# Mutating a minibinder against a PTS lactose/cellobiose transporter subunit IIA

The target's only cysteine lay on its first helix, in a row of small and nonpolar side chains bordered by glutamates and tyrosines. This helical face belonged to subunit IIA of a PTS lactose/cellobiose transporter from Atopobiaceae, and an 85-residue minibinder was modelled against it.

Target sequence: MTPDELNELSCMLIAYAGEAYAHFNKAIDLASEGDFEASDREVSEGREAIATAHKSQISLLQADATDGVSGMGVLAVHAQDHLMNAMSFENTAKRIVALYRRISAIESRG

Starting binder sequence: GPHFSIKDVRDLGLKMAKALKEEMKKDGKSFDDIKSKEEFKKFFEKALKKLIKENPEYEELYEEVKKNPNYEDFFPGHTFAKLLQ

Every structure and every effect on binding described here was computed, not measured.

In the starting model, the binder's first helix ran along the target from Lys26 back to Asp4, forming salt bridges with several acidic residues. A binder loop reached target Asn7, Val74 and Leu75. The binder's fourth helix covered the target around Gly18, Tyr21 and Ala22, and its fifth met target Ile14, His78 and His82. Each design added one mutation to the baseline, meaning the best design up to that point.

## Ile6Met

Ile6Met ranked far lower than the starting design. Ile6, in the binder's first helix, had rested against target Glu19, Ala22, His23 and Lys26, but with methionine the binder could not be placed reliably. Methionine is just as much a nonpolar residue, yet it is longer, unbranched and more flexible, so the shape of the side chain probably mattered here. The starting design remained the baseline.

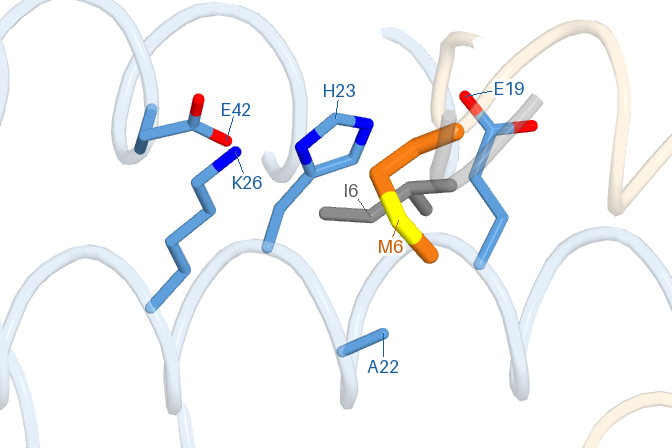
Ile6Met near target Glu19, Ala22, His23 and Lys26, with the old side chain in gray, the new one in orange and target residues in blue. Here and below, any dashes link polar atoms that lie close in one sampled model; the description keeps to bonds found in a majority of the models.

## Arg10Tyr

With Arg10Tyr, predicted affinity was much lower. One turn further along the binder's first helix, Arg10 had lain against target Ala15 and Tyr16 and formed a salt bridge with Glu19. Arginine can do both jobs because it carries a positive charge at the end of a long hydrocarbon stem. Tyrosine offers surface but no charge, which may be why no dependable binding arrangement emerged. Arginine was retained.

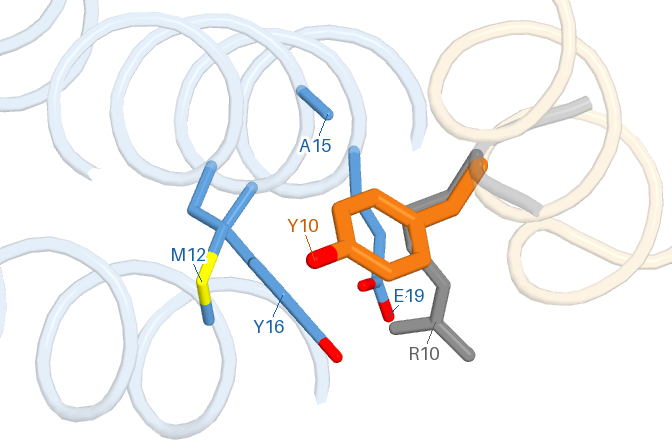
Arg10Tyr, overlaid on the earlier design's pose, with target Ala15, Tyr16 and Glu19.

## Phe74Lys

The calculation strongly disfavored Phe74Lys. The ring of Phe74, in the binder's fourth helix, had covered target Gly18 and touched Tyr21 and His82. A glycine in a helix leaves a shallow hollow that a flat ring can fill. Lysine would put a flexible, charged group into that sheltered space, a likely reason the variant gave no trustworthy model of the complex. It was discarded.

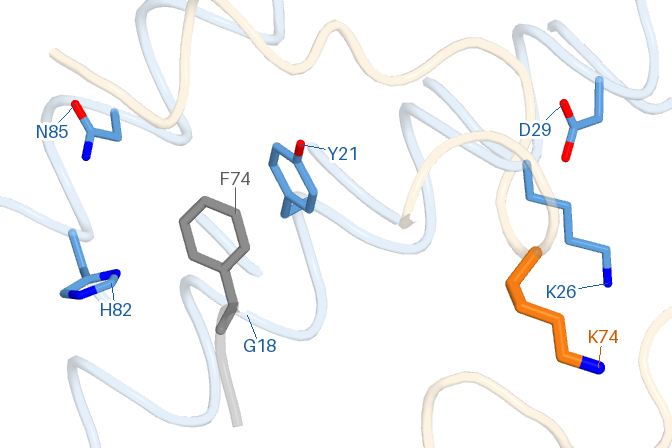
Phe74Lys, superimposed on the earlier design's pose, with target Gly18, Tyr21 and His82.

## Ile6Val

Ile6Val was inferior by the score, though less severely than methionine had been. Valine still touched target Glu19, Ala22 and His23 but no longer reached Lys26. It keeps isoleucine's branch next to the backbone and is one carbon smaller. Together, the two substitutions suggested that the branch helped seat the binder and that isoleucine's extra length completed the fit, so Ile6 stayed.

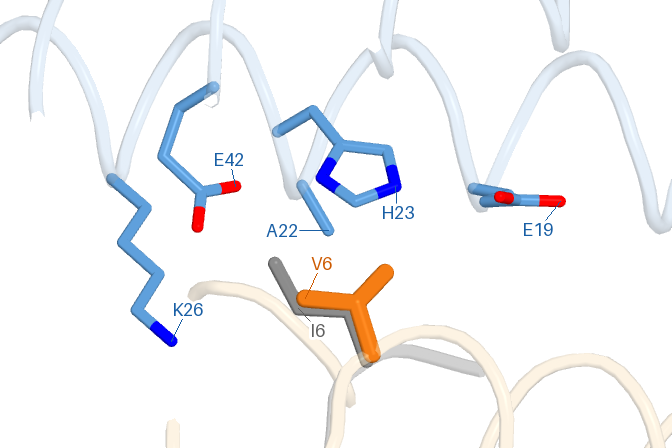
Ile6Val beside target Glu19, Ala22, His23 and Lys26.

## Asp32Glu

Asp32Glu left predicted affinity essentially unchanged. Asp32, in the binder's loop, had made a hydrogen bond to the backbone of target Val74, whereas the longer glutamate only grazed Gly73. Elsewhere, binder Thr79 lost a hydrogen bond to target His78 and gained contact with Ile14, while binder Leu83 reached target Val74. Either these changes balanced out or the loop's hydrogen bond had been worth little, as is common where water competes. The mutation was not carried forward.

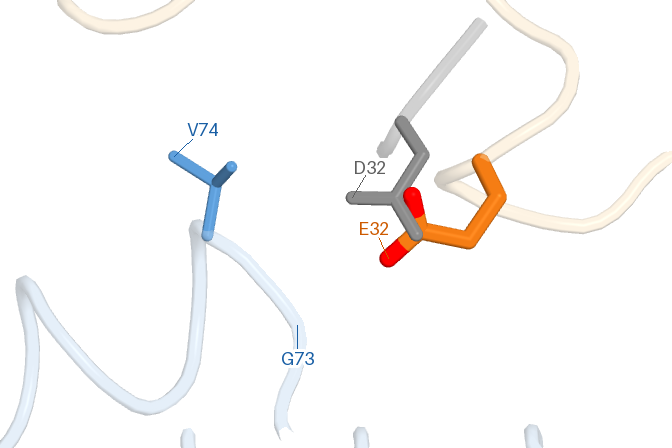
Asp32Glu next to target Gly73 and Val74.

## Ala17Phe

Ala17Phe ranked about level with the baseline. Ala17, in the binder's first helix, had touched target Cys11, and phenylalanine kept that contact while extending to Asn7. Binder Leu14 and Pro76 also met Cys11, and Thr79 met target Ile14. However, binder Lys25 lost its salt bridge to target Asp4, and the loop lost its hold on target Val74 and Leu75. The ring appeared to be accommodated at its neighbors' expense, and alanine was kept.

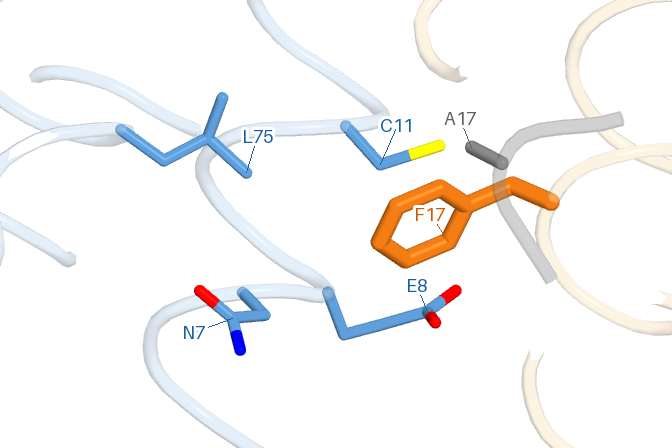
Ala17Phe with target Asn7, Glu8, Cys11 and Leu75.

## Asn70Ile

The modelled interface improved with Asn70Ile. Asn70, in the binder's fourth helix, had contacted only target Asn25, to which it was hydrogen bonded. Isoleucine gave up that bond but stayed against Asn25 and spread onto Tyr21 and Ala22. An aromatic ring and a methyl group are good partners for a branched hydrocarbon, and covering them probably repaid more than the bond had provided.

Elsewhere, binder Thr79 gained contact with target Ile14 and binder Leu83 with target Val74. The Lys25 salt bridge to target Asp4 disappeared, as did the hydrogen bond from Asp32 to target Val74 and one from Thr79 to target His78, so these links seemed dispensable. This design became the baseline.

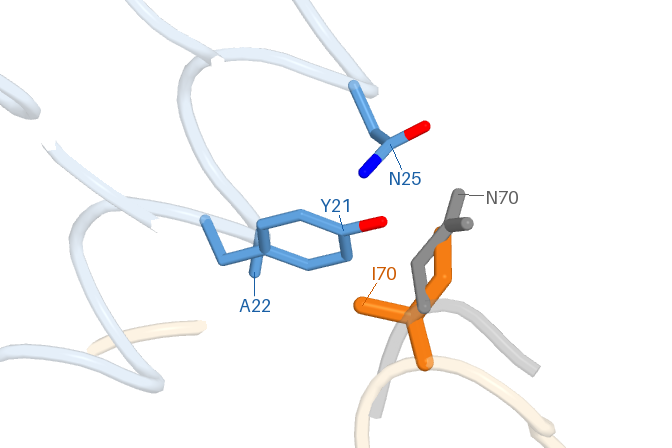
Asn70Ile facing target Tyr21, Ala22 and Asn25.

## Phe74Ile

Phe74Ile ranked lower than the new baseline. Isoleucine touched target Gly18 and Glu19 but missed Tyr21 and His82, which the ring had reached. The loss spread along the binder's helix, as Ile70 came away from target Tyr21 and Tyr71 from target Ala22. Binder Asp73 gained contact with target His82 and the Lys25 salt bridge returned, without making up the difference. Nonpolar character alone was apparently insufficient, and Phe74 was retained.

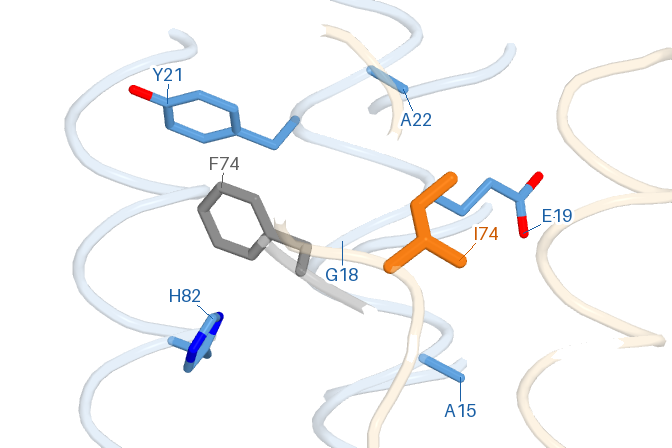
Phe74Ile among target Gly18, Glu19, Tyr21, Ala22 and His82.

## Phe31Trp

Phe31Trp was favored by the calculation. In the baseline, this binder loop residue touched only target Asn7. The larger ring system of tryptophan kept that contact and also reached Cys11 and Leu75, while binder Thr79 slipped away from target His82. The gain plausibly came from covering nonpolar surface on two target helices with one rigid side chain. The baseline now carried both Asn70Ile and Phe31Trp.

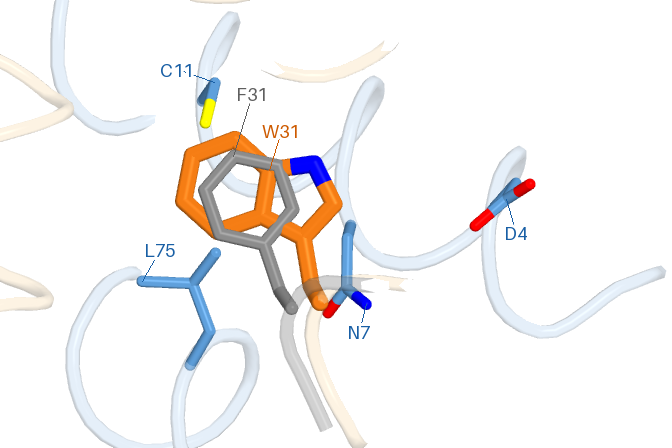
Phe31Trp with target Asn7, Cys11 and Leu75.

## Asp73Asn

With Asp73Asn, the modelled interface deteriorated sharply. Asp73, in the binder's fourth helix, had only brushed target His82, and asparagine made fuller contact with it. Binder Phe74 gained target Glu19 and Ala22 but lost Ala17, and Thr79 regained target His82. Meanwhile, binder Lys21 lost its salt bridge to target Glu8, and Trp31 left target Cys11.

These mixed changes did not readily explain so large a drop. Since the two side chains are almost the same shape, the negative charge may have mattered, either near the histidine or within the binder itself. Aspartate stayed.

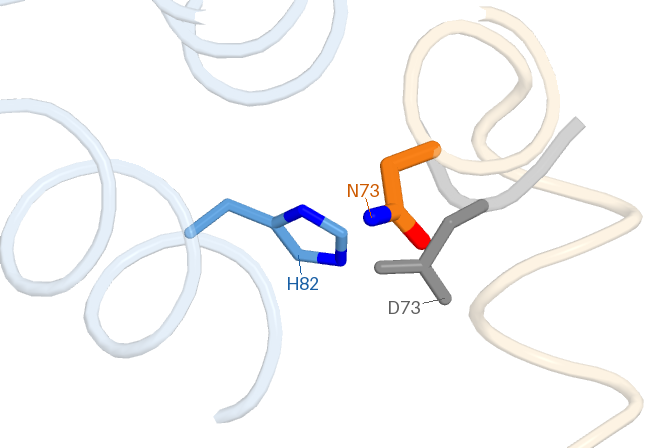
Asp73Asn beside target His82.

## Ser30Glu

Predicted affinity was lower for Ser30Glu. Ser30, in the binder's loop, had been at the very edge of contact with target Asp4. Glutamate brought its own negative charge close to that aspartate, and repulsion was the likely cost. A position that contributes little can still do harm when its charge matches its neighbor's. The baseline kept serine.

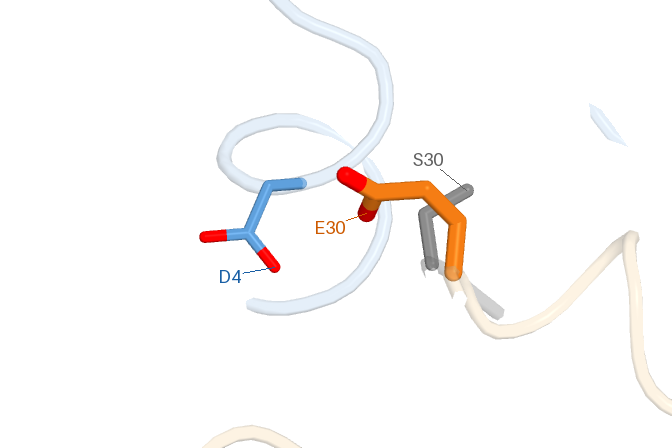
Ser30Glu near target Asp4.

## Ile70Asp

Ile70Asp was far inferior by the score. Aspartate restored a hydrogen bond to target Asn25, like the original asparagine, but abandoned Tyr21 and Ala22. Both polar residues at this binder position thus made the bond, and both were outranked by isoleucine. That pointed to nonpolar coverage as the useful feature, with aspartate perhaps paying an added price for partly burying a charge. Ile70 was kept.

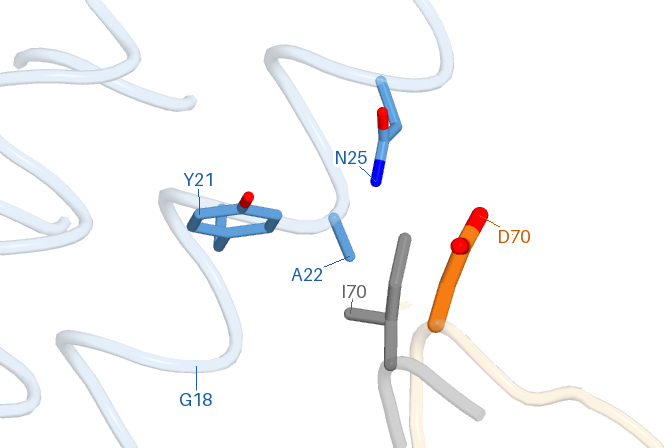
Ile70Asp with target Tyr21, Ala22 and Asn25.

## Arg10Phe

Arg10Phe was heavily disfavored, and the calculation could not settle on a position for the binder. Phenylalanine might in principle lie against target Ala15 and Tyr16, as arginine's stem had, but it cannot form a salt bridge with Glu19. The result echoed tyrosine and suggested that a ring, with or without a hydroxyl, was a poor substitute. The baseline was unchanged.

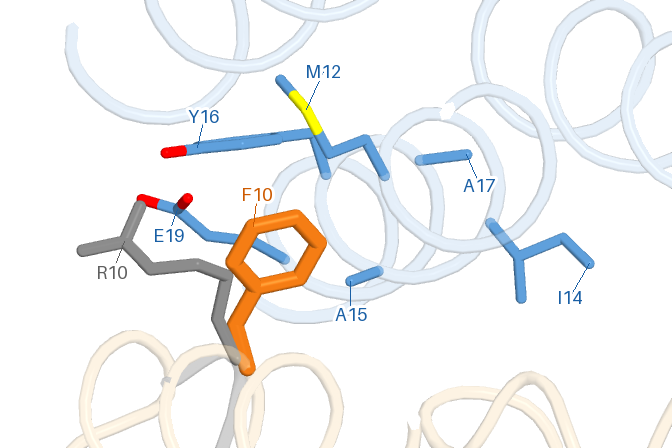
Arg10Phe, placed on the earlier design's pose, with target Ala15, Tyr16 and Glu19.

## Pro76Phe

The modelled interface deteriorated with Pro76Phe. Pro76, in the binder's fifth helix, had touched target Cys11, and phenylalanine added Ile14 and Leu75. Binder Asp32 and Thr79 also recovered hydrogen bonds to the target, and Thr79 met His82 again. Against that, binder Trp31 lost target Cys11, Leu14 lost target Tyr16, and Lys21 lost its salt bridge to target Glu8. The new ring may have crowded space that tryptophan already used, and proline's rigid backbone may also have been missed. Proline was retained.

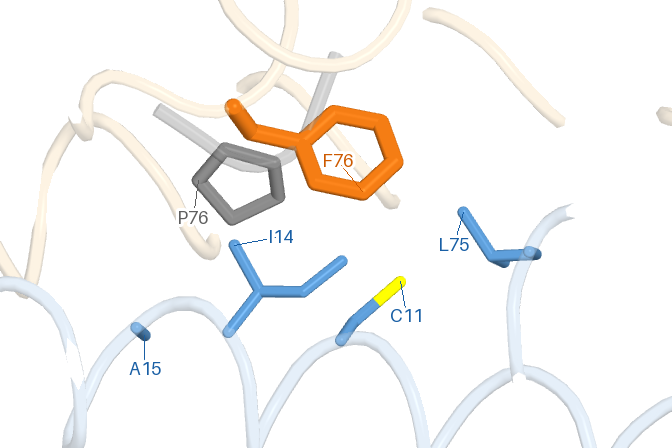
Pro76Phe against target Cys11, Ile14 and Leu75.

## Phe74Val

Phe74Val ranked far below the baseline. Binder Phe74 had spanned target Ala17, Gly18, Tyr21 and His82, but valine touched only Gly18. As with isoleucine, binder Ile70 lost target Tyr21 while Asp73 moved against target His82. The penalty was larger for valine than for isoleucine, consistent with a hollow that needed a broad, uncharged side chain to fill it. The mutation was dropped.

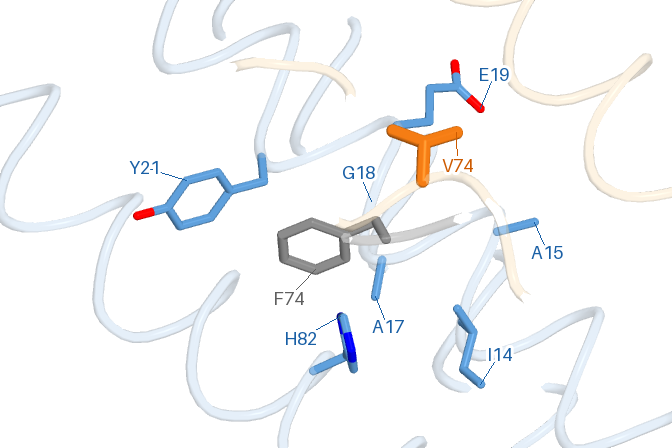
Phe74Val with target Ala17, Gly18, Tyr21 and His82.

## Arg10His

Arg10His gave much lower predicted affinity and no credible docked arrangement. Histidine is sometimes grouped with the basic residues, but it is mostly uncharged at neutral pH and considerably shorter than arginine. It probably could not reproduce the salt bridge to target Glu19 while also covering Ala15 and Tyr16. Arginine remained in the baseline.

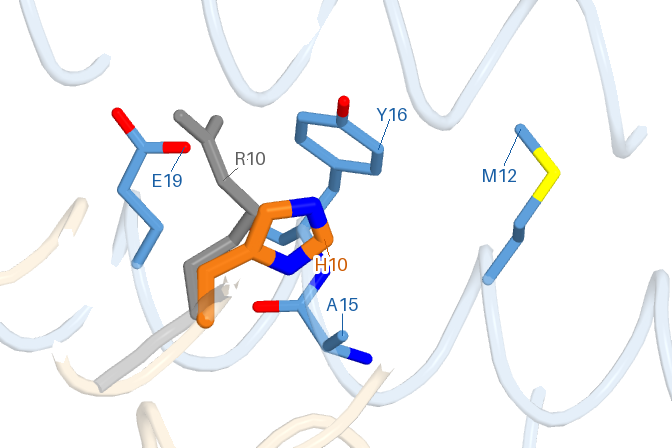
Arg10His, overlaid on the earlier design's pose, with target Ala15, Tyr16 and Glu19.

## Arg10Val

By the score, Arg10Val was greatly inferior, and the binder's placement was again uncertain. Valine is small, so excess bulk could not be the common explanation for the results at this position. What every replacement lacked was a long, flexible side chain with a dependable positive charge for target Glu19. Valine was not adopted.

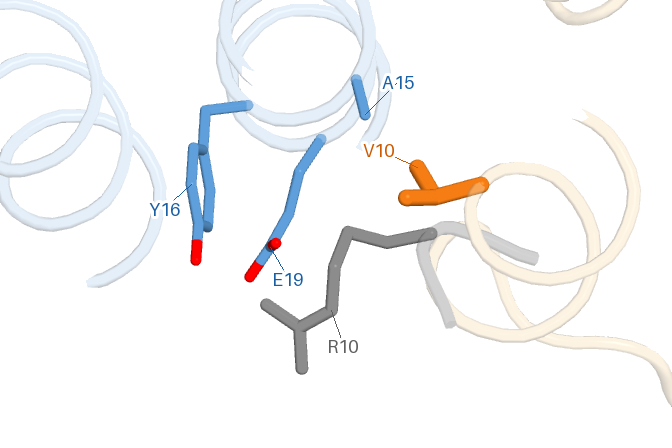
Arg10Val near target Ala15, Tyr16 and Glu19.

## The resulting design

The best design overall carried Asn70Ile and Phe31Trp. It ranked far higher than the starting design, and its interface was predicted with confidence.

Final binder sequence: GPHFSIKDVRDLGLKMAKALKEEMKKDGKSWDDIKSKEEFKKFFEKALKKLIKENPEYEELYEEVKKNPIYEDFFPGHTFAKLLQ

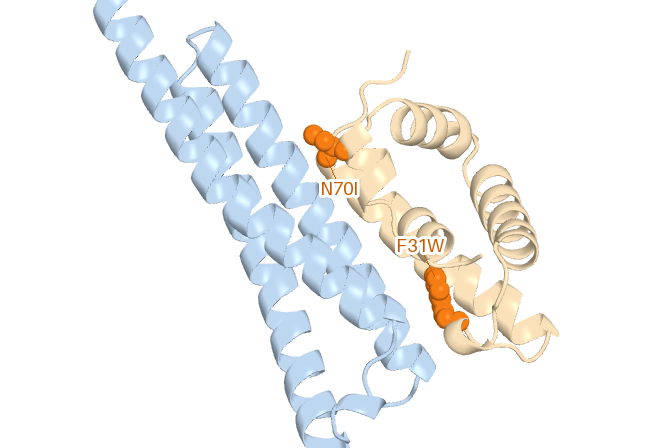
The whole final complex, with the target in pale blue, the binder in pale orange and the side chains that differ from the start as orange spheres.

## What this target wants from a binder

The predictions favored a binder anchored by three side chains: Arg10 pairing with target Glu19, Phe74 filling the hollow over target Gly18 between Tyr21 and His82, and Ile6 fitting against target Ala22, His23 and Lys26. Around these, they favored broader nonpolar coverage, from isoleucine at binder position 70 over target Tyr21 and Ala22, and from tryptophan at position 31 across target Asn7, Cys11 and Leu75. Binder Leu14, Tyr71, Thr79, Phe80 and Leu83, along with the salt bridges from Lys7 to target Glu45 and Lys21 to target Glu8, completed the modelled interface but were never mutated.

The calculations disfavored an uncharged residue at binder position 10, a smaller or charged one at 74, a shorter or unbranched one at 6, and a polar one at 70. They also argued against neutralizing Asp73 or placing an acid beside target Asp4. Near target Cys11, extra bulk was favored only at position 31, since a ring brought no net gain at 17 and a penalty at 76. A new contact was expected to help only when the surrounding fit survived it.